The target was small ribosomal subunit protein uS15 from Ureaplasma urealyticum serovar 10.

Target sequence: MAVSKQQKHDLTVKFGGSASNTGKTEVQVAILSAEIDSLTTHMIENKKDKASKRGLYKKVAQRKKLLSYLQRVDIERYRALIKELNLRG

Starting antibody Fv, with heavy (HC) and light (LC) chains each numbered sequentially: VH: EVKLVESGGGLVKPGGSLKLSCAASGFTFSDYLMSWVRQTPEKRLEWVVSITLKGNTHYLDSVKGRFTVSRDNARNILYLQMTSLRSEDTAMYFCARFNIYETEGPWGYDVWGAGTSVTVSS VL: DVLMTQTPLSLPVSLGDQASISCRSSQTVDEFGILTTVDWFLQKPGQSPKLLIYKVSNRASGVPDRFSGSGSGTDFTLKISRVEAEDLGVYYCFQWSPDSSTFGGGTKLEIK

A model of the two together, with the target as the first chain:
């Protein structure tokens, strides 16, 4: 369930337009979203793993910061990203 | 189409047994946490039991030791074996899928079956 | 176990009114609402419950933007800005955790 190098590559191409565009905000949010899903699944099976819980919440905070930045600087990109990632709301 | 269909409900006397089944289709069943949720005649909803992707189980305290959840990932079937049934177990029993993958849709119990009725009566 | 206290039990409204439903948890929902969180369901007559709001404030697929969820800690609210006929039914709040879950007692939204 961990996010593989291939998954990161595919997300970078999909959200960045090329495999090298790893710094784009949408790419970072997409990768974080996949990592959050993987860690949430892990935490459901391993509820006493406090280190993974801390890692999960760190990634959630990072994603929130990037989304807030994107919303502030480009509302249309923010809305498109929310829709594409099924973050709905 | 994502679909859950429950079966196996019926009328049973106190102390009796029933086995409920939930047939799943339209999604990769083995990737999802599955649950049974019941609705009493008073319309209260009660979570009964969950089974995780790796087969870990969690039960409502009042059914622990009497109910056993299991899953057959090859056949896409969720089961609930109920024993030592009591009148308070009378309810509509729903099968529900729990989506934990935000990137694939709404998080939570996003798909429910129509339910199967269990009546425990003398 | 977690207790979810939902109010009111019945909420009569006129079409077009705003409706507000409250839920109080006996335990605090975690800061990010991921491993312990609050959801809302709508059950229409003769139907199964349907996910409406997840993780406190996120609308499920196809849920109109007149529905909004809010809250933190132990206090949570569902609001409907302009009630339509298709919104009638019973609303349930729901506290999730991986090993235990609890529904509120329900709120019947009905035309007065």

All structures and effects described here came from computation, and none was measured at the bench.

The first step, HC T103Q, ranked worse than the starting design. HC Thr103, in CDR-H3, had packed against target Ser33 and hydrogen-bonded to target Asp37 through side chain and backbone. The variant could not be placed reliably, but glutamine may be too long for that close approach to the helix.

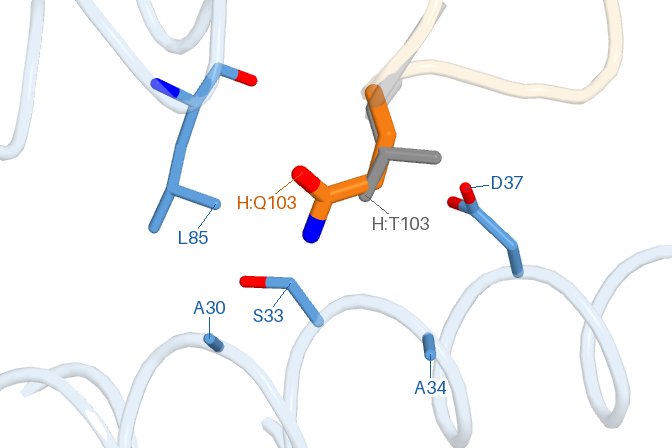
HC T103Q overlaid on the parent's pose near target Ser33 and Asp37, with the old side chain gray, the new one orange and target residues blue. Here and below, any dashes link polar atoms that lie close in one sampled model; some don't hold up in repeat predictions, and the text doesn't count them.

HC W107F with LC P98S also underperformed in silico. HC Trp107 had made no consistent contact, whereas LC Pro98 in CDR-L3 had rested on target Ile44. The new pose was uncertain, though a polar serine would plausibly cover that hydrophobic side chain poorly.

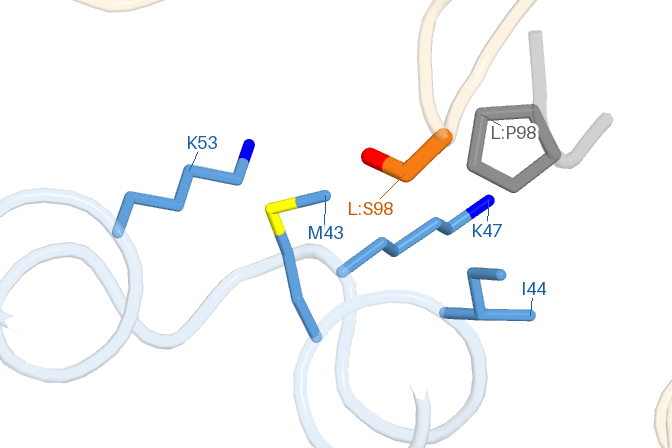
LC P98S beside target Met43, Ile44 and Lys47.

The CDR-H2 pair HC T52S and K54Q came out far behind in the prediction. HC Thr52 had packed on target Ile44 and Glu45, and both replaced residues had hydrogen-bonded to Glu45. Losing a methyl group or a positive charge beside this acid could have mattered, but no dependable pose emerged.

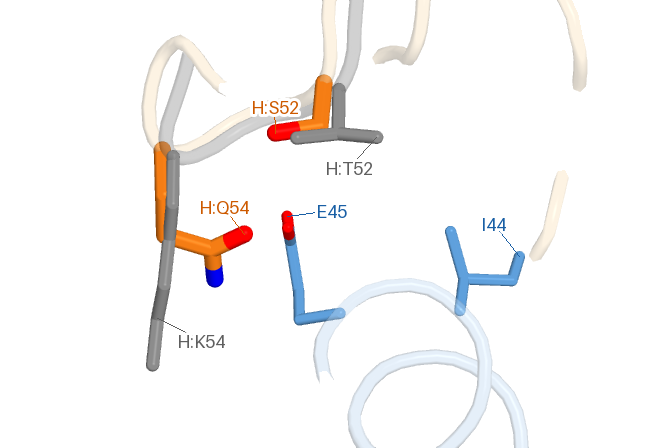
HC T52S and K54Q overlaid on the parent's pose at target Ile44 and Glu45.

LC N58E, in CDR-L2, was predicted to destabilize the complex severely. The asparagine had only grazed target Leu87 and Arg88, and the variant's position was unresolved, so the contacts did not explain the penalty.

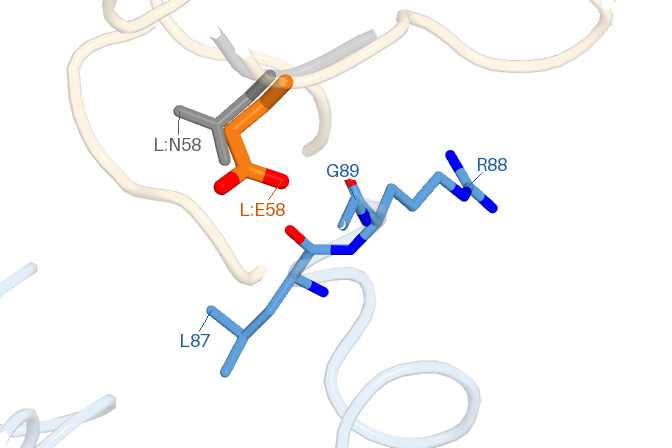
LC N58E overlaid on the parent's pose near target Leu87, Arg88 and Gly89.

HC I100K ranked far worse as well. The isoleucine had lain against target Thr41 and Ile44. No trustworthy pose was found, but burying a charge on this largely nonpolar patch was probably costly.

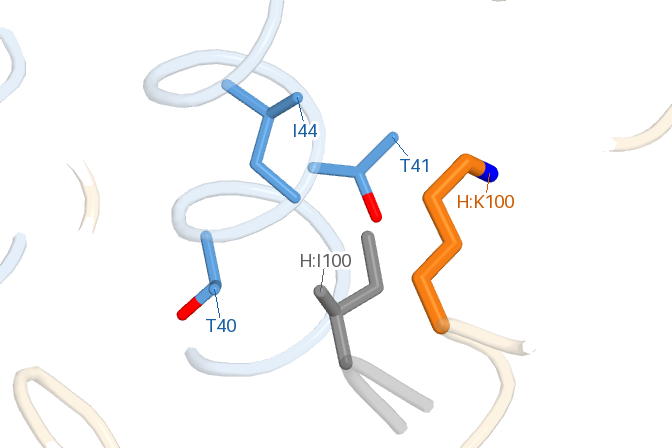
HC I100K beside target Thr40, Thr41 and Ile44.

LC F32D with LC P98L outperformed the starting design in silico and became the parent. In CDR-L1, the aspartate gave up the phenylalanine's packing on target Tyr57 and Val60, merely brushing Tyr57. LC Leu98 kept the contact with target Ile44 and added packing and a backbone hydrogen bond at Lys47. That made leucine the likelier contributor, although neither substitution was tested alone.

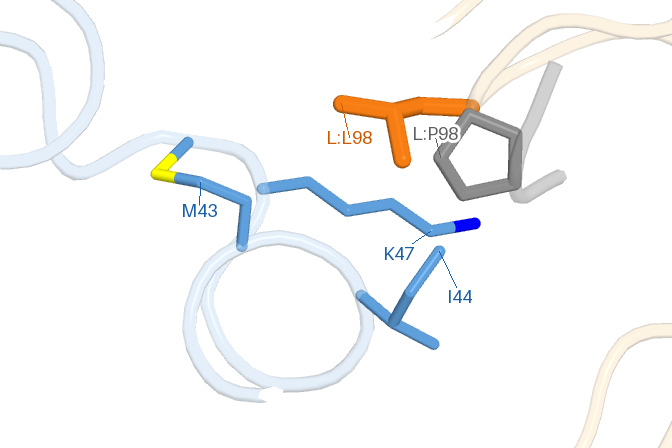
LC P98L beside target Met43, Ile44 and Lys47.

HC W107Y ranked better still and was carried forward. Both rings barely reached target Thr40, so direct contact did not account for the gain. Tyrosine may have let the loops settle differently: HC Gly105 gained a backbone hydrogen bond to target Asn86, while LC Ile34 traded packing on target Tyr57 and Val60 for Thr40.

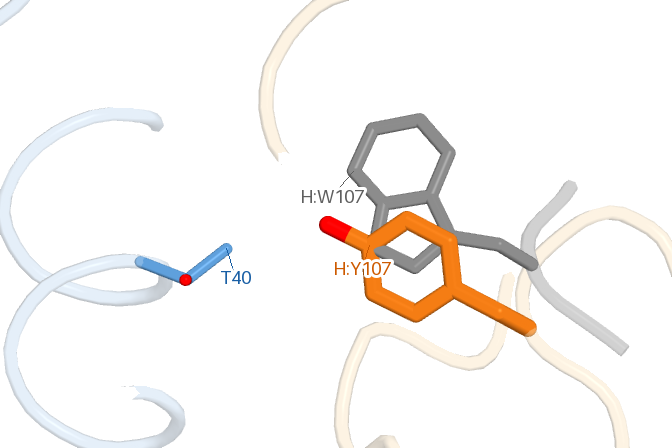
HC W107Y beside target Thr40.

Combining HC T103Y, HC P106R and LC D32Q was expected to reduce affinity sharply. HC Thr103 had bonded to target Asp37 and packed on Leu85, while the other replaced residues made only glancing contacts. The pose was unreliable and the cause unassignable, though lengthening or enlarging HC Thr103 had again accompanied a loss.

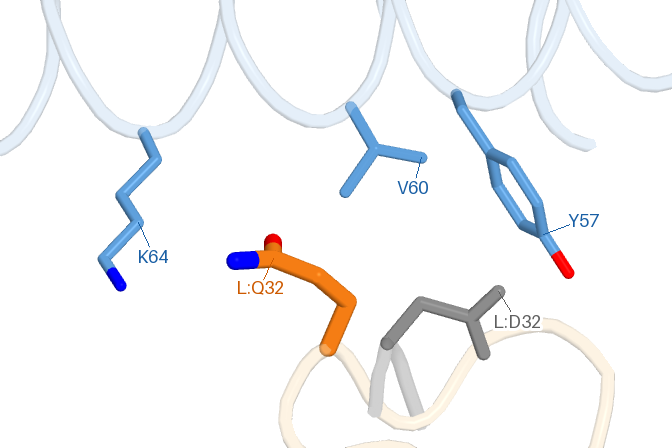
LC D32Q overlaid on the parent's pose near target Tyr57, Val60 and Lys64.

HC L33F, in CDR-H1, ranked level with the parent and was not kept. The ring packed on target Thr41 and Ile44, where leucine had hardly touched Ile44. However, HC Thr52 lost Ile44 and HC Ile100 lost Thr41, suggesting that packing had simply been redistributed.

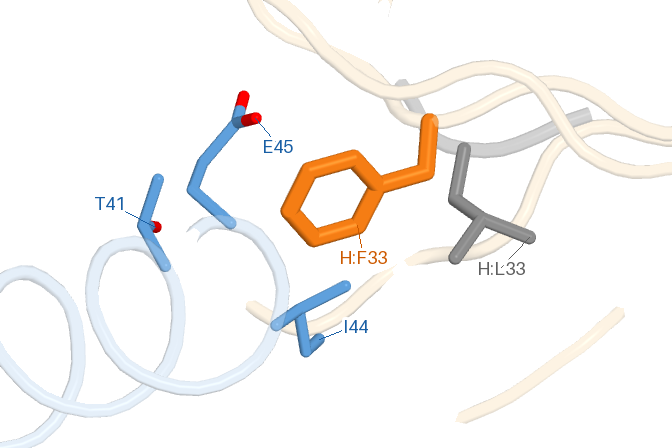
HC L33F beside target Thr41, Ile44 and Glu45.

HC I100P, HC E104I and LC G33L together came out ahead in the prediction, giving a new parent. HC Pro100 covered target Thr41 and Ile44, where isoleucine had by then packed only on Thr41. Nearby, HC Tyr101 gained target Thr41 and HC Tyr107 gained Thr40. The other substituted positions made no steady contact before or after. Proline may have stiffened CDR-H3 favorably, but the credit belonged to the set.

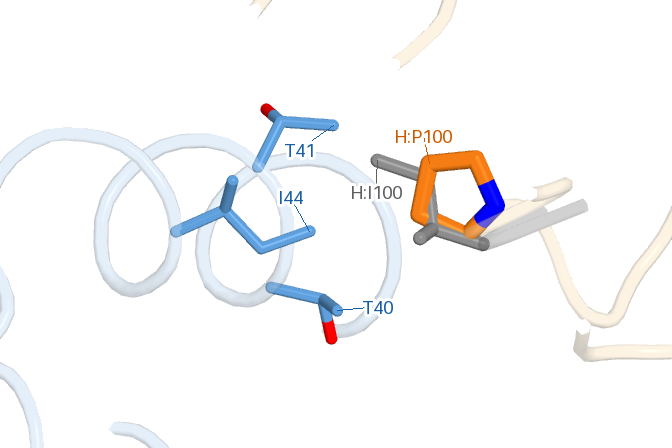
HC I100P beside target Thr40, Thr41 and Ile44.

LC S57I with LC L98S underperformed in silico. LC residue 57 lost only a faint contact with target Gly89. LC Ser98 retained the backbone bond and packing at target Lys47 but surrendered Met43 and Ile44, suggesting that leucine's hydrophobic reach mattered.

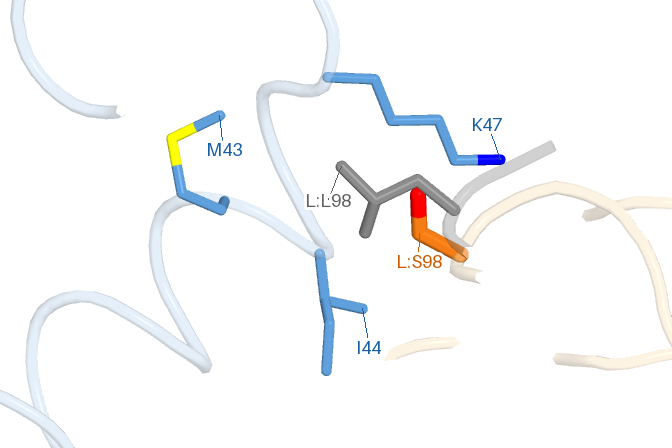
LC L98S beside target Met43, Ile44 and Lys47.

The ranking was essentially unchanged by HC T52L with HC Y107F, and the parent stayed. HC Leu52 still packed on target Ile44 and Glu45, although hydrogen bonds to Glu45 from this position and HC Asn56 disappeared. HC Phe107 met target Thr40 as tyrosine had. Neither hydroxyl seemed indispensable in this combination.

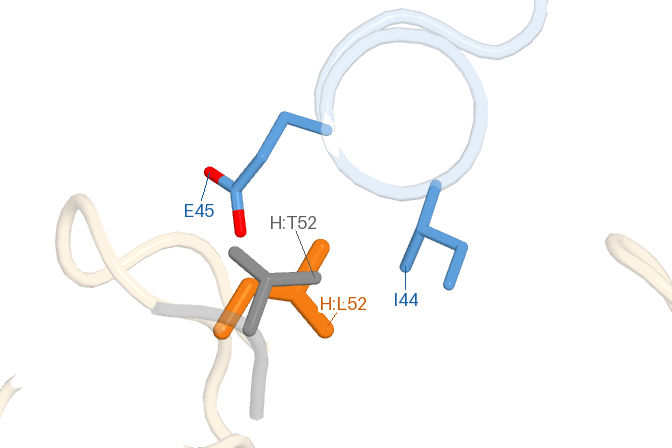
HC T52L beside target Ile44 and Glu45.

LC L98F with LC D99S was predicted to destabilize the complex. Phenylalanine kept target Ile44 but lost Met43 and Lys47, including the backbone bond, and LC Trp96 also left Ile44. LC Ser99 packed on Lys47, which the aspartate had only skimmed. The rigid ring probably fitted less well than leucine.

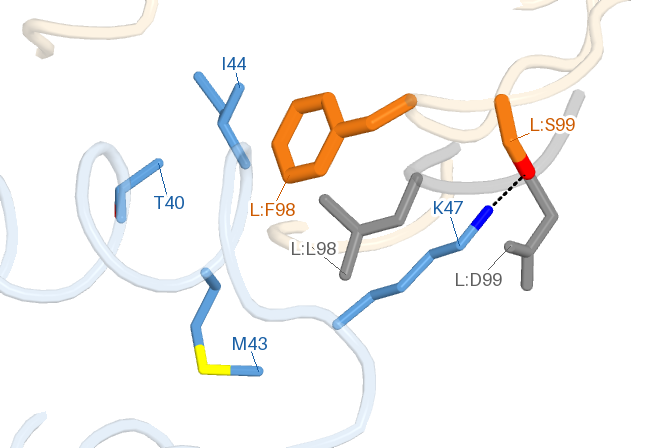
LC L98F and D99S beside target Thr40, Met43, Ile44 and Lys47.

HC G105K with LC I34F ranked far worse. Lysine packed on target Asn86, but the backbone bonds to that residue from HC Gly105 and HC Glu102 were gone. Phenylalanine pressed on target Ile36 and Val60, which isoleucine had touched lightly. Either larger side chain may have crowded the loops out of position.

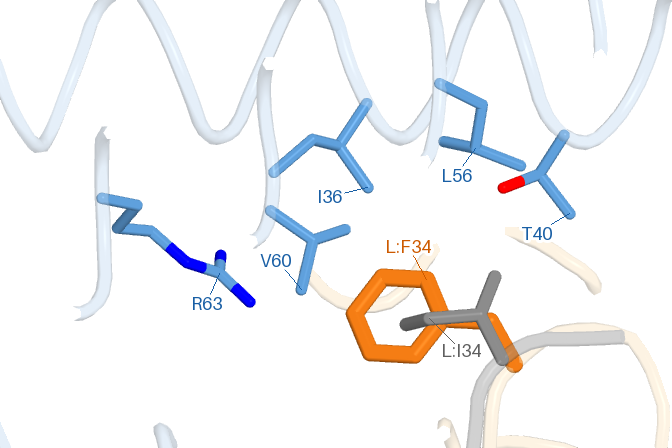
LC I34F among target Ile36, Thr40, Leu56, Val60 and Arg63.

HC T52L with HC L53P came out behind in the prediction. HC Leu52 again packed without bonding to target Glu45, and HC residue 53 now lost its backbone bond to that acid too. Since T52L had been tolerated earlier, proline, which lacks an amide hydrogen, was the likelier cause.

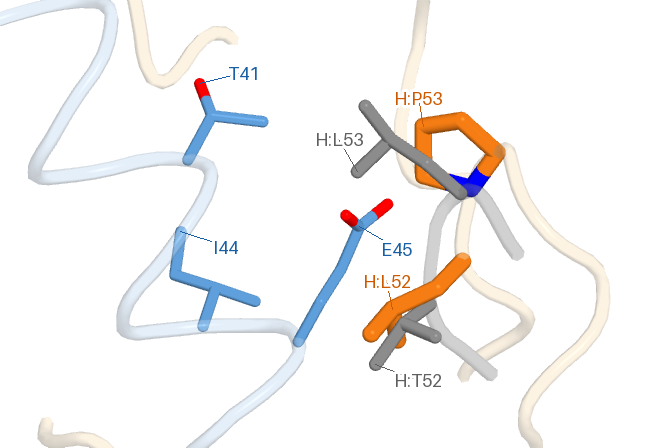
HC T52L and L53P beside target Thr41, Ile44 and Glu45.

HC L53I with HC E102D was expected to reduce affinity. Isoleucine preserved the backbone bond to target Glu45. Aspartate kept the salt bridge to target Arg63 and stayed close to the like-charged Asp37, but lost the backbone bond to Asn86 and packing on Leu87. It was perhaps too short to span the helices and terminal loop.

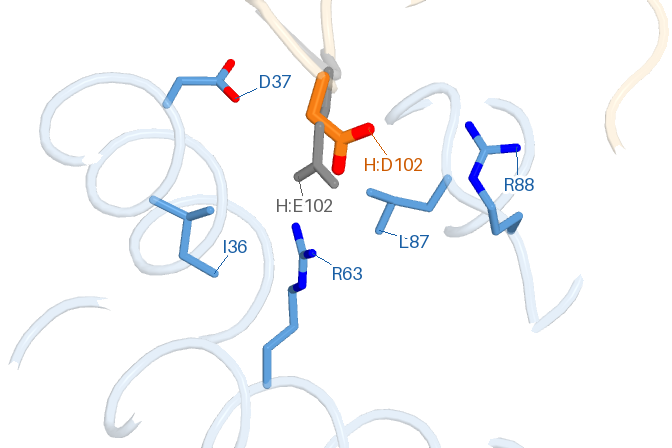
HC E102D among target Asp37, Arg63 and Leu87.

HC L53F with LC S57K and N58I made no clear difference in silico and was not retained. HC Phe53 kept its backbone bond and added packing on target Thr41, Ile44 and Glu45, but HC Thr52 and LC Trp96 lost Ile44. LC Ile58 exchanged a hydrogen bond to the target's Gly89 backbone for packing on Arg88, while LC Lys57 brought a like charge near that arginine. Gains and losses apparently cancelled.

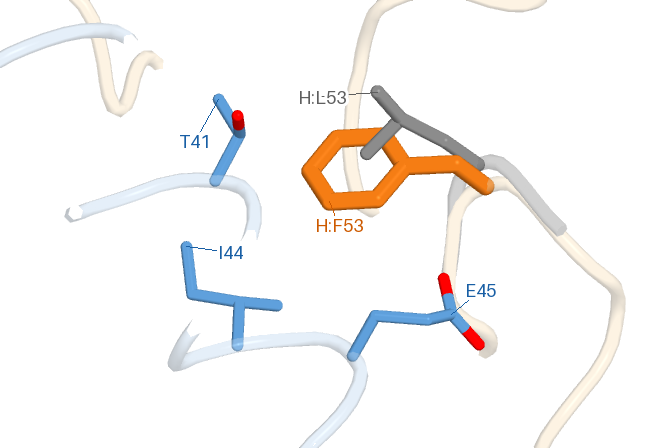
HC L53F beside target Thr41, Ile44 and Glu45.

LC D32S ranked about the same as the parent, which was kept. The aspartate had by now packed on target Tyr57 and Val60; serine held only Tyr57, implying little need for a negative charge here.

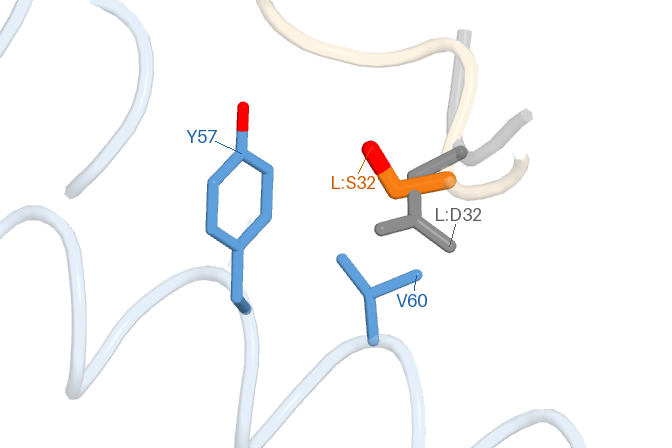
LC D32S beside target Tyr57 and Val60.

The best design therefore carried HC I100P, E104I and W107Y with LC F32D, G33L and P98L. It ranked far better than the start, with a confidently predicted interface.

Final sequence: VH: EVKLVESGGGLVKPGGSLKLSCAASGFTFSDYLMSWVRQTPEKRLEWVVSITLKGNTHYLDSVKGRFTVSRDNARNILYLQMTSLRSEDTAMYFCARFNPYETIGPYGYDVWGAGTSVTVSS VL: DVLMTQTPLSLPVSLGDQASISCRSSQTVDEDLILTTVDWFLQKPGQSPKLLIYKVSNRASGVPDRFSGSGSGTDFTLKISRVEAEDLGVYYCFQWSLDSSTFGGGTKLEIK

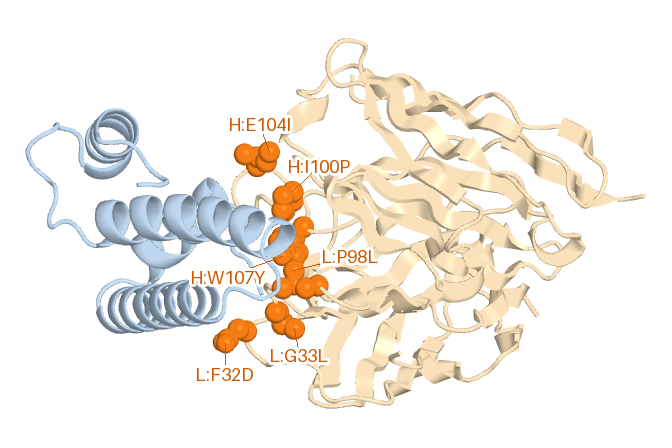
The final complex, with the target pale blue, the binder pale orange and side chains differing from the start as orange spheres.

Overall, the predictions favored nonpolar cover for the target helix bearing Thr40, Thr41, Met43 and Ile44. HC Pro100, HC Tyr107, LC Trp96 and LC Leu98 supplied it, while LC Leu35 reached from target Met43 to Leu56 and Tyr57. Lysine at HC 100 was strongly disfavored, and variants with serine or phenylalanine at LC 98 fell behind. Extra aromatic bulk around Ile44 tended only to displace existing contacts.

Around that patch, the predictions favored closely fitted polar groups: CDR-H2 hydrogen bonds to target Glu45, a compact HC Thr103 against Asp37, a full-length HC Glu102 engaging Arg63 and Leu87, and HC Gly105 bonding to Asn86. LC 32 accepted either small polar residue. The changes to avoid were an acid at LC 58, longer side chains at HC 103 and, on the evidence of paired substitutions, proline at HC 53 or added bulk at HC 105 and LC 34.